Substitutions in a minibinder against a Burkholderia DUF2591 protein

Target, a DUF2591 domain-containing protein or one domain of it: MPPMRTDDLDSRELDYWTARALARDDLPIAFVALEPALVVTFSNGTAARMDARFAPSSRWADATDVLDRLIDVRSARDAHGTLSCVATFDADGTACAAREGHGSGPNLRTALLRAFVRARFGDEVEAMPGEPHVVRHGKLTRHEQGEPIPPHGPRDAEPEPNTIGSLPRQ

Starting binder, 64 residues: SYRRFYYFIEYPKGKPGVVLEIDEDATVEEAKEAVKLAAEKYGDIISPEVEDAFDLAIELLYAQ

The two are predicted to dock like this:
């Protein structure tokens, strides 16, 4: 699959790379299901939180973790309604790792998510993988060693991919 | 004593609005927290007016 420009990310691709950008390099992130919506397990080192439908590209309620990283933003809207922004993020939760990104979109949420992904990964990202996987230390880990994706969570909106158990969202 | 700032997002007549309540004396950090809590509460509302209200609030609070 060809790489994607960060400013072209939308829908599940934007959701996927936003989750990847939220993940710390020293902590795993699991993509339990990729369709019809992302099921993502975030780790904070002592516990895991599963989002049964992680969709910051569609709603502000899922973008609040990105707001937690936001330091400042400057934005402008052109005559056609396209919003562009330049934003600075605390990429790893410390002010020493502040990184600037820029993005554009139909609204600030989209522009900020693209800026956030760009601040972490640059102007291009790889195509979203098509299979459930875990990312550890920035690298994908498959099920080749017999590691099952644990069953978590109830079925939400009746997803058809693998269902795994979850920790309650805190 | 505190005074409150209100951001009111009106829909066309007969539809519910979104109200962002921020104390007039709130610090910038308290106002940022209030916006994040409002995003959790109202962030499932998909409309241009709600998007514009959050866009404006975030632009104002995080501008440097």

The target site spans helical residues, including W60, L67, D68, L108 and R109, and strand residues, including D72, V73 and S75. The binder initially rests F54 and I58 of helix 2 against target W60, while K36 of helix 1 forms a salt bridge with target D68. All structures and effects come from comparing computed models, and none is measured. Each mutant is built on and compared with the incumbent, the best design so far.

Mutant 1 combines V28L (helix 1), G43E (loop), I58L and Y62T (helix 2). V28 has no steady contact, G43 makes a backbone hydrogen bond with target W60, I58 touches target W60, L67 and L108, and Y62 meets target L70, D72 and V73. The changes are predicted to help, and all carry forward. In a shifted pose, L28 reaches target L70, D72 and V73, E43 pairs with target R59, L58 retains W60 and L108, and T62 hydrogen-bonds to target S75. Binder K32 also gains backbone partners in target L67 and L70. The longer leucine may take over the surface that tyrosine vacates, although no substitution is isolated.

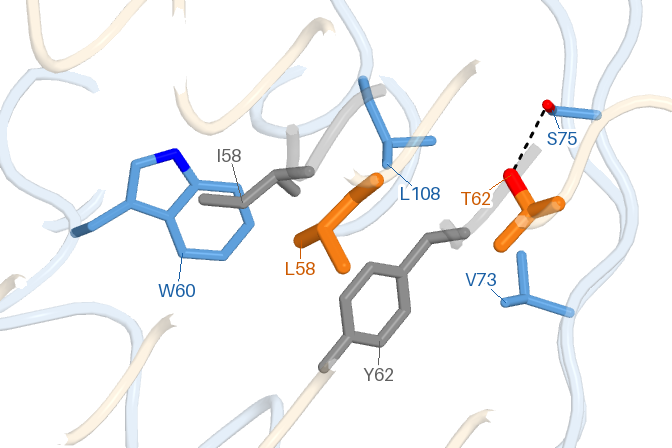
Y62T and I58L near target W60, V73, S75 and L108, with the old binder laid onto the new pose (old side chains gray, new orange, target blue). Throughout, dashed lines are the polar contacts of just the one model drawn; the discussion ignores those that don't recur across predictions.

Mutant 2 carries E43P and F54L. Loop residue E43 pairs with target R59 and touches A61, while F54 in helix 2 lies against target W60. With both applied, predicted binding is reduced. The pose shifts, P43 only grazes R59, and L54 still meets W60. Proline may constrain the loop, or leucine may cover the tryptophan less well than a ring.

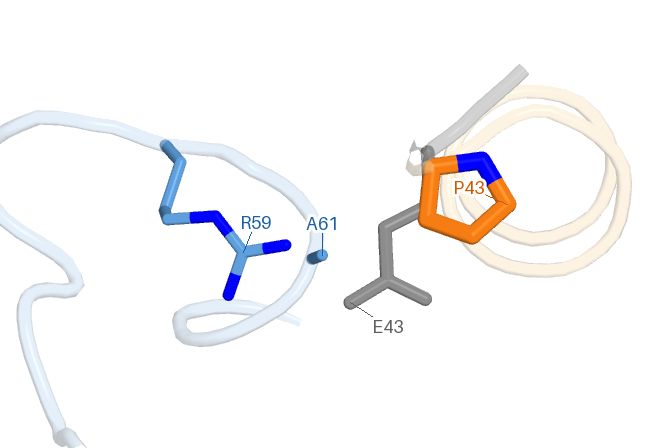
E43P beside target R59 and A61.

Mutant 3 pairs E43P with A39R, replacing a helix 1 alanine that sits against target W60 and A61. Introduced into the incumbent, they produce a large loss in predicted binding. The model finds no reliable placement. Arginine may be too bulky here, though the proline could also contribute.

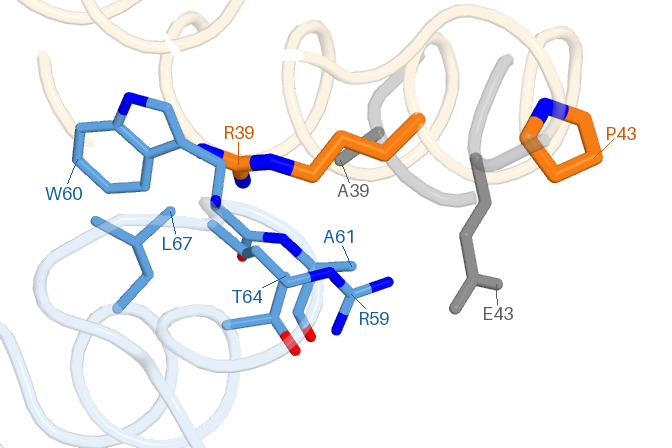
E43P and A39R on the incumbent's pose, near target R59, W60, A61, T64 and L67.

Mutant 4 makes V35L (helix 1), E51V and E59W (helix 2), and Q64E (C-terminus). V35 touches target W60 and L67, E51 bonds to target W60 and R109, E59 pairs with target R77, and Q64 bonds to the target S75 backbone. Modelled binding worsens sharply, leaving the pose uncertain. Removing salt bridges while adding bulk is a plausible cause.

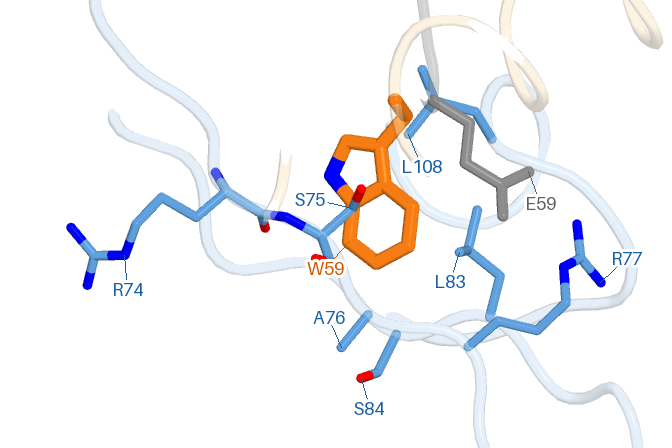
E59W on the incumbent's pose, near target R74 to R77, L83 and L108.

Mutant 5 combines L28A in helix 1 with F54L, L58I and E59D in helix 2. The outgoing residues contact, respectively, the target's L70, D72 and V73; W60; W60 and L108; and R77 and L83. The changes seem to hurt badly in the prediction, and no dependable pose emerges. Shortened or reshaped side chains probably leave gaps along the interface.

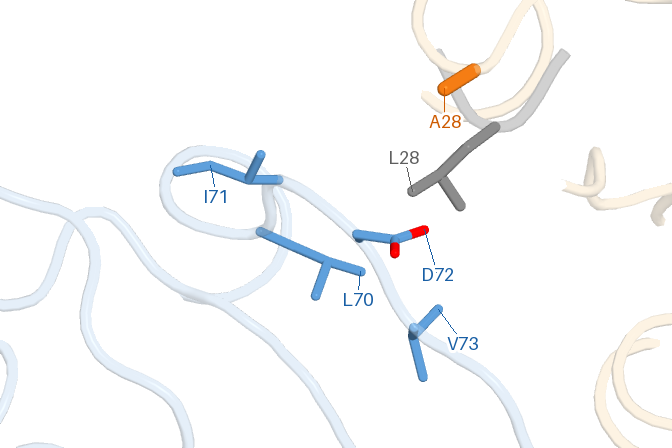
L28A on the incumbent's pose, near target L70 to V73.

Mutant 6 makes L60A and L61V, at helix 2 positions without steady target contact. With these applied, predicted binding is enhanced, and the mutant becomes the incumbent. Neither new residue engages the target, so the contacts offer no direct explanation. Elsewhere, binder D52 replaces E51 in the salt bridge to target R109, and Q64 gains target R74, perhaps because the helix settles differently.

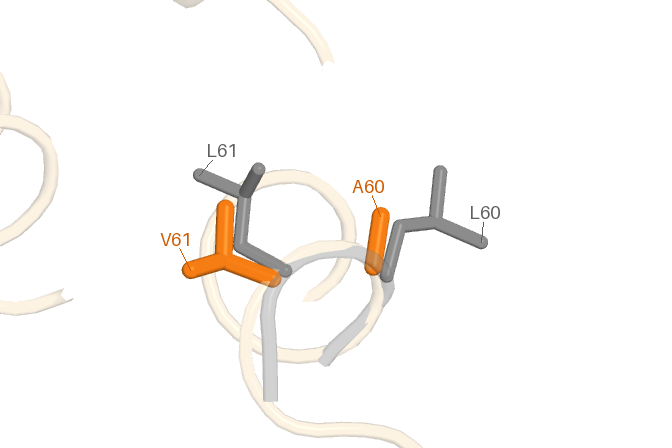
L60A and L61V, with no target residue close enough to draw.

Mutant 7 carries L58V and E59N in helix 2, where L58 touches target W60 and L108, and E59 pairs with target R77. In the incumbent, they produce a steep loss in computed binding. The binder's position is unresolved. Valine has less hydrophobic reach, and neutral asparagine cannot form the salt bridge; either could matter.

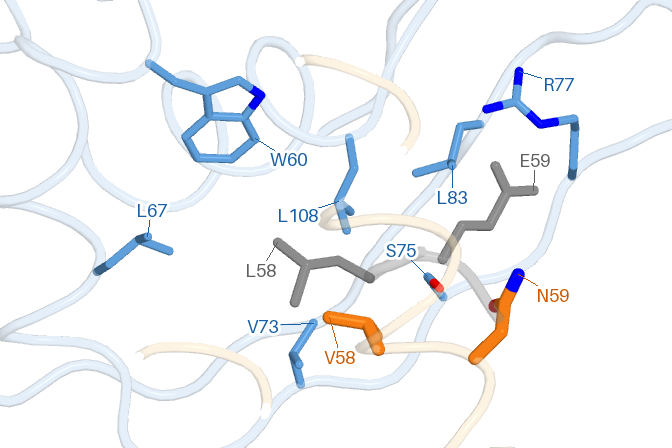
L58V and E59N near target W60, L67, V73, R77 and L108.

Mutant 8 brings together L28A and E43P. L28 in helix 1 contacts target L70, D72 and V73, and loop residue E43 contacts target R59 and A61. Predicted binding worsens greatly. A28 loses steady contact, P43 makes a backbone hydrogen bond with R59, and binder D52 loses target R109. Poorer packing on the strand is a likely contributor, though every mutant containing P43 has also fared worse.

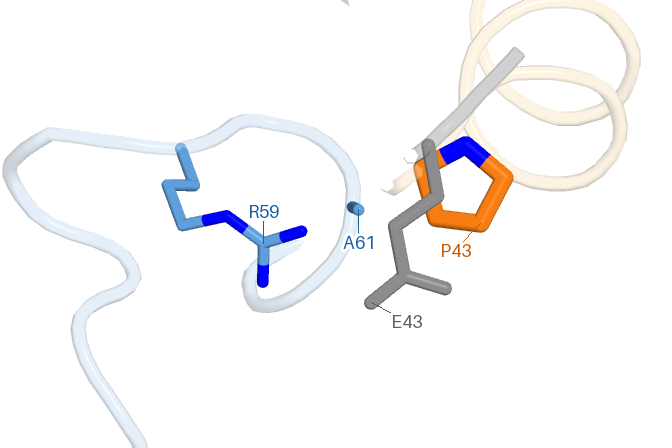
E43P next to target R59 and A61.

Mutant 9 combines Y2F and E43G (loops) with L58I and T62K (helix 2). Y2 has no steady contact, E43 pairs with target R59, L58 touches target W60 and L108, and T62 meets target V73 and S75. The changes are predicted to hurt severely, with no trustworthy pose. Lysine may fit poorly near target R74, and isoleucine may pack less well than leucine.

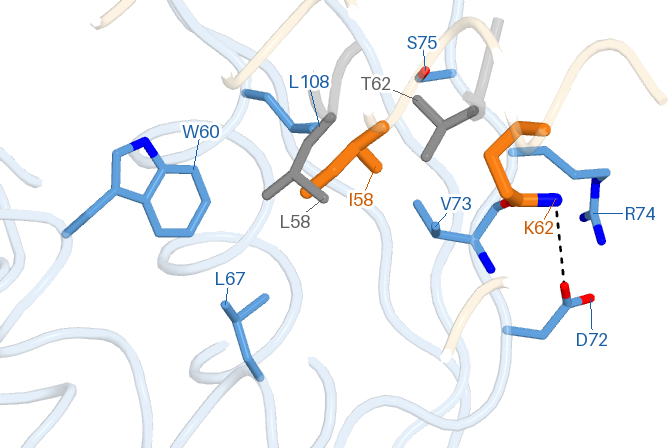
T62K and L58I near target W60, L67, D72 to S75 and L108.

Mutant 10 makes F54M and T62D in helix 2, replacing the ring against target W60 and the threonine against target V73 and S75. With both applied, expected binding is much reduced. The model cannot place the binder with confidence. Methionine lacks a flat aromatic face, and aspartate would put charge beside hydrophobic V73.

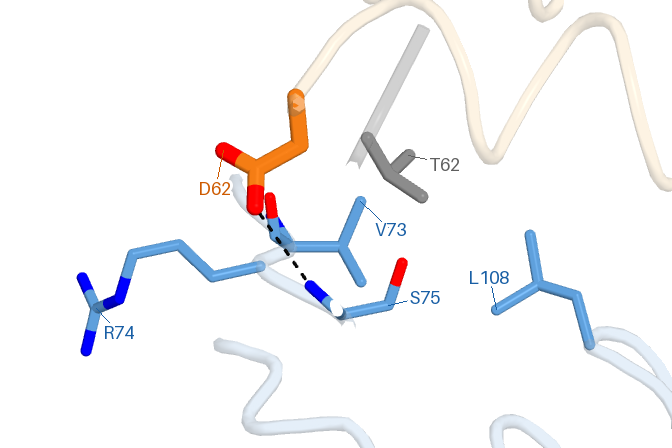
T62D near target V73, R74, S75 and L108.

Mutant 11 carries I46V, at a loop position without steady contact, and F54Y, at the helix 2 position facing target W60. Introduced into the incumbent, they produce a predicted gain in binding, and both are kept. V46 remains off the interface and Y54 still lies against W60. Binder A39 regains target A61, while E43 loses its salt bridge to target R59, suggesting that this bridge is dispensable. Tyrosine preserves the ring, but the contacts do not show which substitution helps.

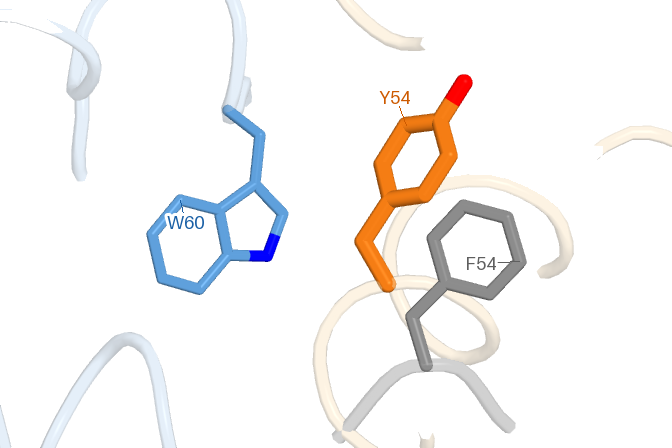
F54Y beside target W60.

Mutant 12 makes D55E and Q64M. D55 in helix 2 hydrogen-bonds to target W60 and forms a salt bridge with R109, while terminal Q64 meets target R74 and S75. Computed binding worsens. E55 keeps the W60 bond but loses the salt bridge, M64 retains both partners, and binder V35 and A39 leave W60 as the pose shifts. The longer acid may displace the binder.

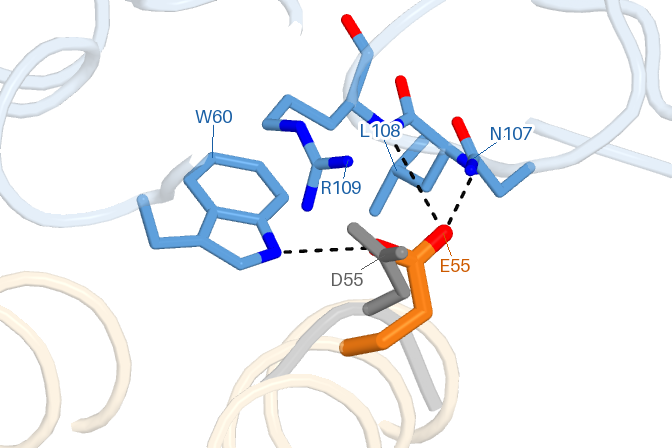
D55E among target W60, N107, L108 and R109.

Mutant 13 pairs K32Y with E51I. K32 in helix 1 hydrogen-bonds to the backbone of target L67 and L70, and E51 in helix 2 to that of target W60. The changes seem to hurt greatly in the model, which gives no firm pose. Tyrosine is unlikely to reproduce lysine's bonds to backbone carbonyls, and isoleucine's side chain cannot hydrogen-bond.

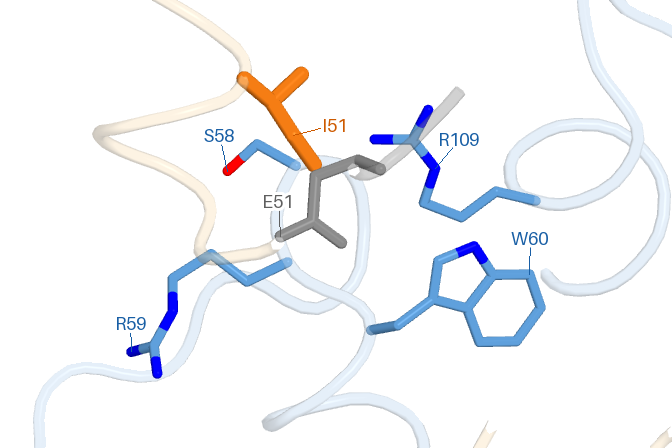
E51I on the incumbent's pose, near target S58, R59, W60 and R109.

Mutant 14 carries Y54R and D55F in helix 2. Both outgoing residues touch target W60, and D55 also engages target N107 and R109. With these applied, predicted binding is heavily reduced, and the placement is unreliable. The pair puts charge at an aromatic contact and a ring at a charged one, probably mismatching both.

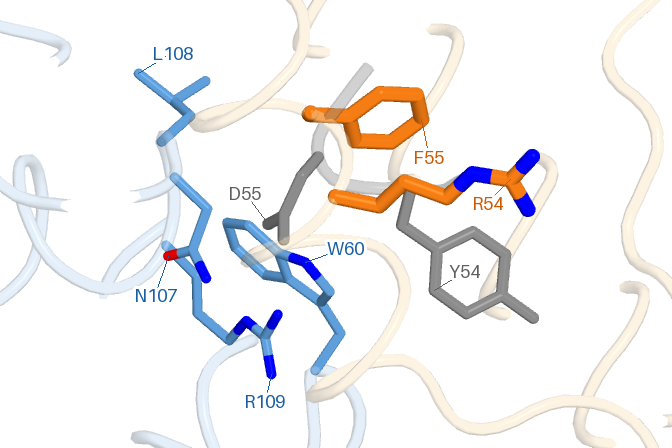
D55F and Y54R on the incumbent's pose, near target W60, N107, L108 and R109.

Mutant 15 makes Y6S, at a loop position without steady contact, and E40Q, where helix 1 only brushes target T64. In the incumbent, they produce essentially no net change in predicted binding and are not retained. The pose shifts, S6 hydrogen-bonds to the target's terminal Q170, and Q40 remains marginal. Both positions appear peripheral.

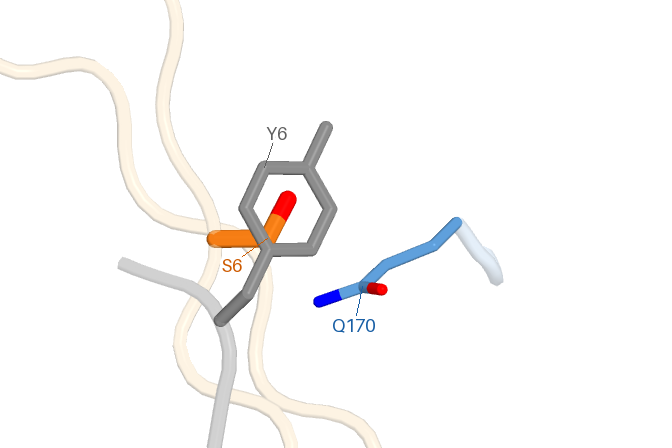
Y6S beside target Q170, with the old binder laid onto the new pose.

Mutant 16 restores two starting residues in helix 2 through L58I and T62Y. L58 touches target W60 and L108, and T62 meets target V73 and S75. Modelled binding worsens markedly, and no convincing pose remains. Both residues made contacts in the starting design, so they may clash with later substitutions, for example if L28 now occupies tyrosine's former place.

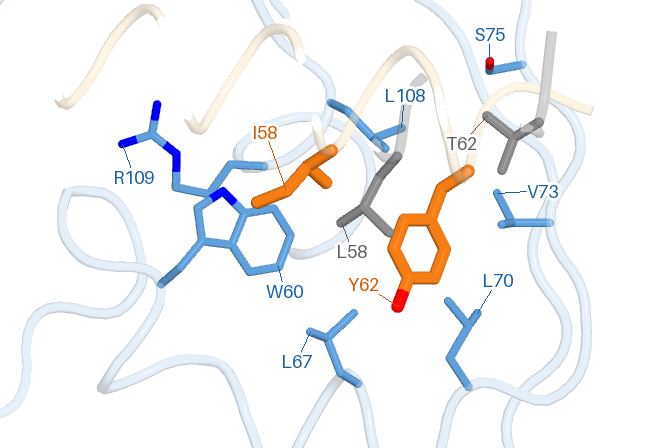
T62Y and L58I on the incumbent's pose, near target W60, L67, L70, V73, S75 and L108.

Mutant 17 carries the loop substitutions E43S and D44E. E43 by now only grazes target R59 and A61, and D44 has no steady contact. The changes seem to do almost nothing to predicted binding, so the incumbent stands. In a shifted pose, S43 makes a backbone hydrogen bond with R59 and E44 stays unengaged. Position 43 apparently needs no charge.

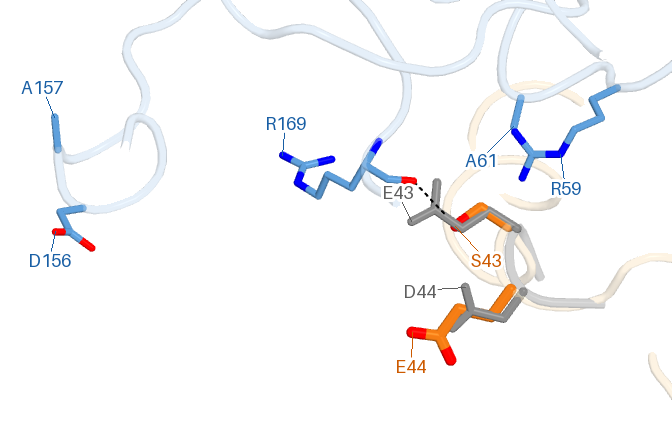
E43S and D44E near target R59, A61, D156, A157 and R169.

The best design overall is mutant 11, carrying V28L, G43E, I46V, F54Y, I58L, L60A, L61V and Y62T. It is predicted to bind far better than the start, with a confidently modelled interface.

Final binder: SYRRFYYFIEYPKGKPGVVLEIDEDATLEEAKEAVKLAAEKYEDIVSPEVEDAYDLALEAVTAQ

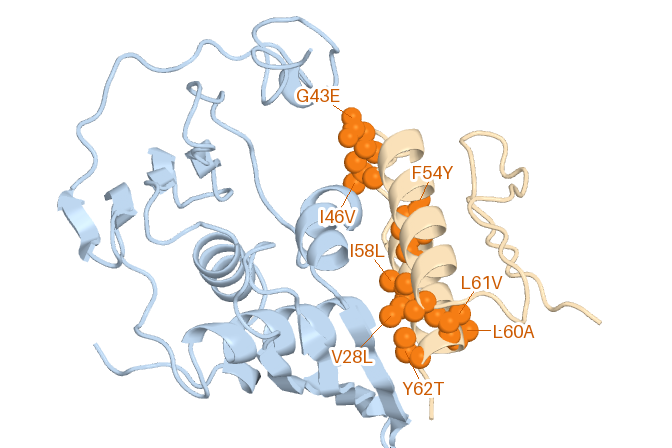
The final complex, with the target pale blue, the binder pale orange and the substituted side chains as orange spheres.

Because every mutant changes several residues, individual preferences remain inferences. The predictions favor enclosing target W60 with compact binder residues at 35 and 39, an aromatic ring at 54 and leucine at 58, which also reaches target L108. Along the target strand, they favor leucine at 28 against D72 and V73, and threonine at 62 against V73 and S75, with binder residues 62 and 64 bonding to the S75 backbone.

Around this core, the favored binder places D52 and D55 at target R109, E59 at target R77, E51 at the target W60 backbone, K32 at the target L67 and L70 backbone, and K36 at target D68. Smaller residues at binder positions 60 and 61 are favored together, and positions 6, 40 and 44 look tolerant. The predictions disfavor combinations that include proline at 43, alanine at 28, a non-aromatic residue at 54, isoleucine or valine at 58, or a bulky or charged residue at 39 or 62, as well as those that alter the acids at 51, 55 and 59.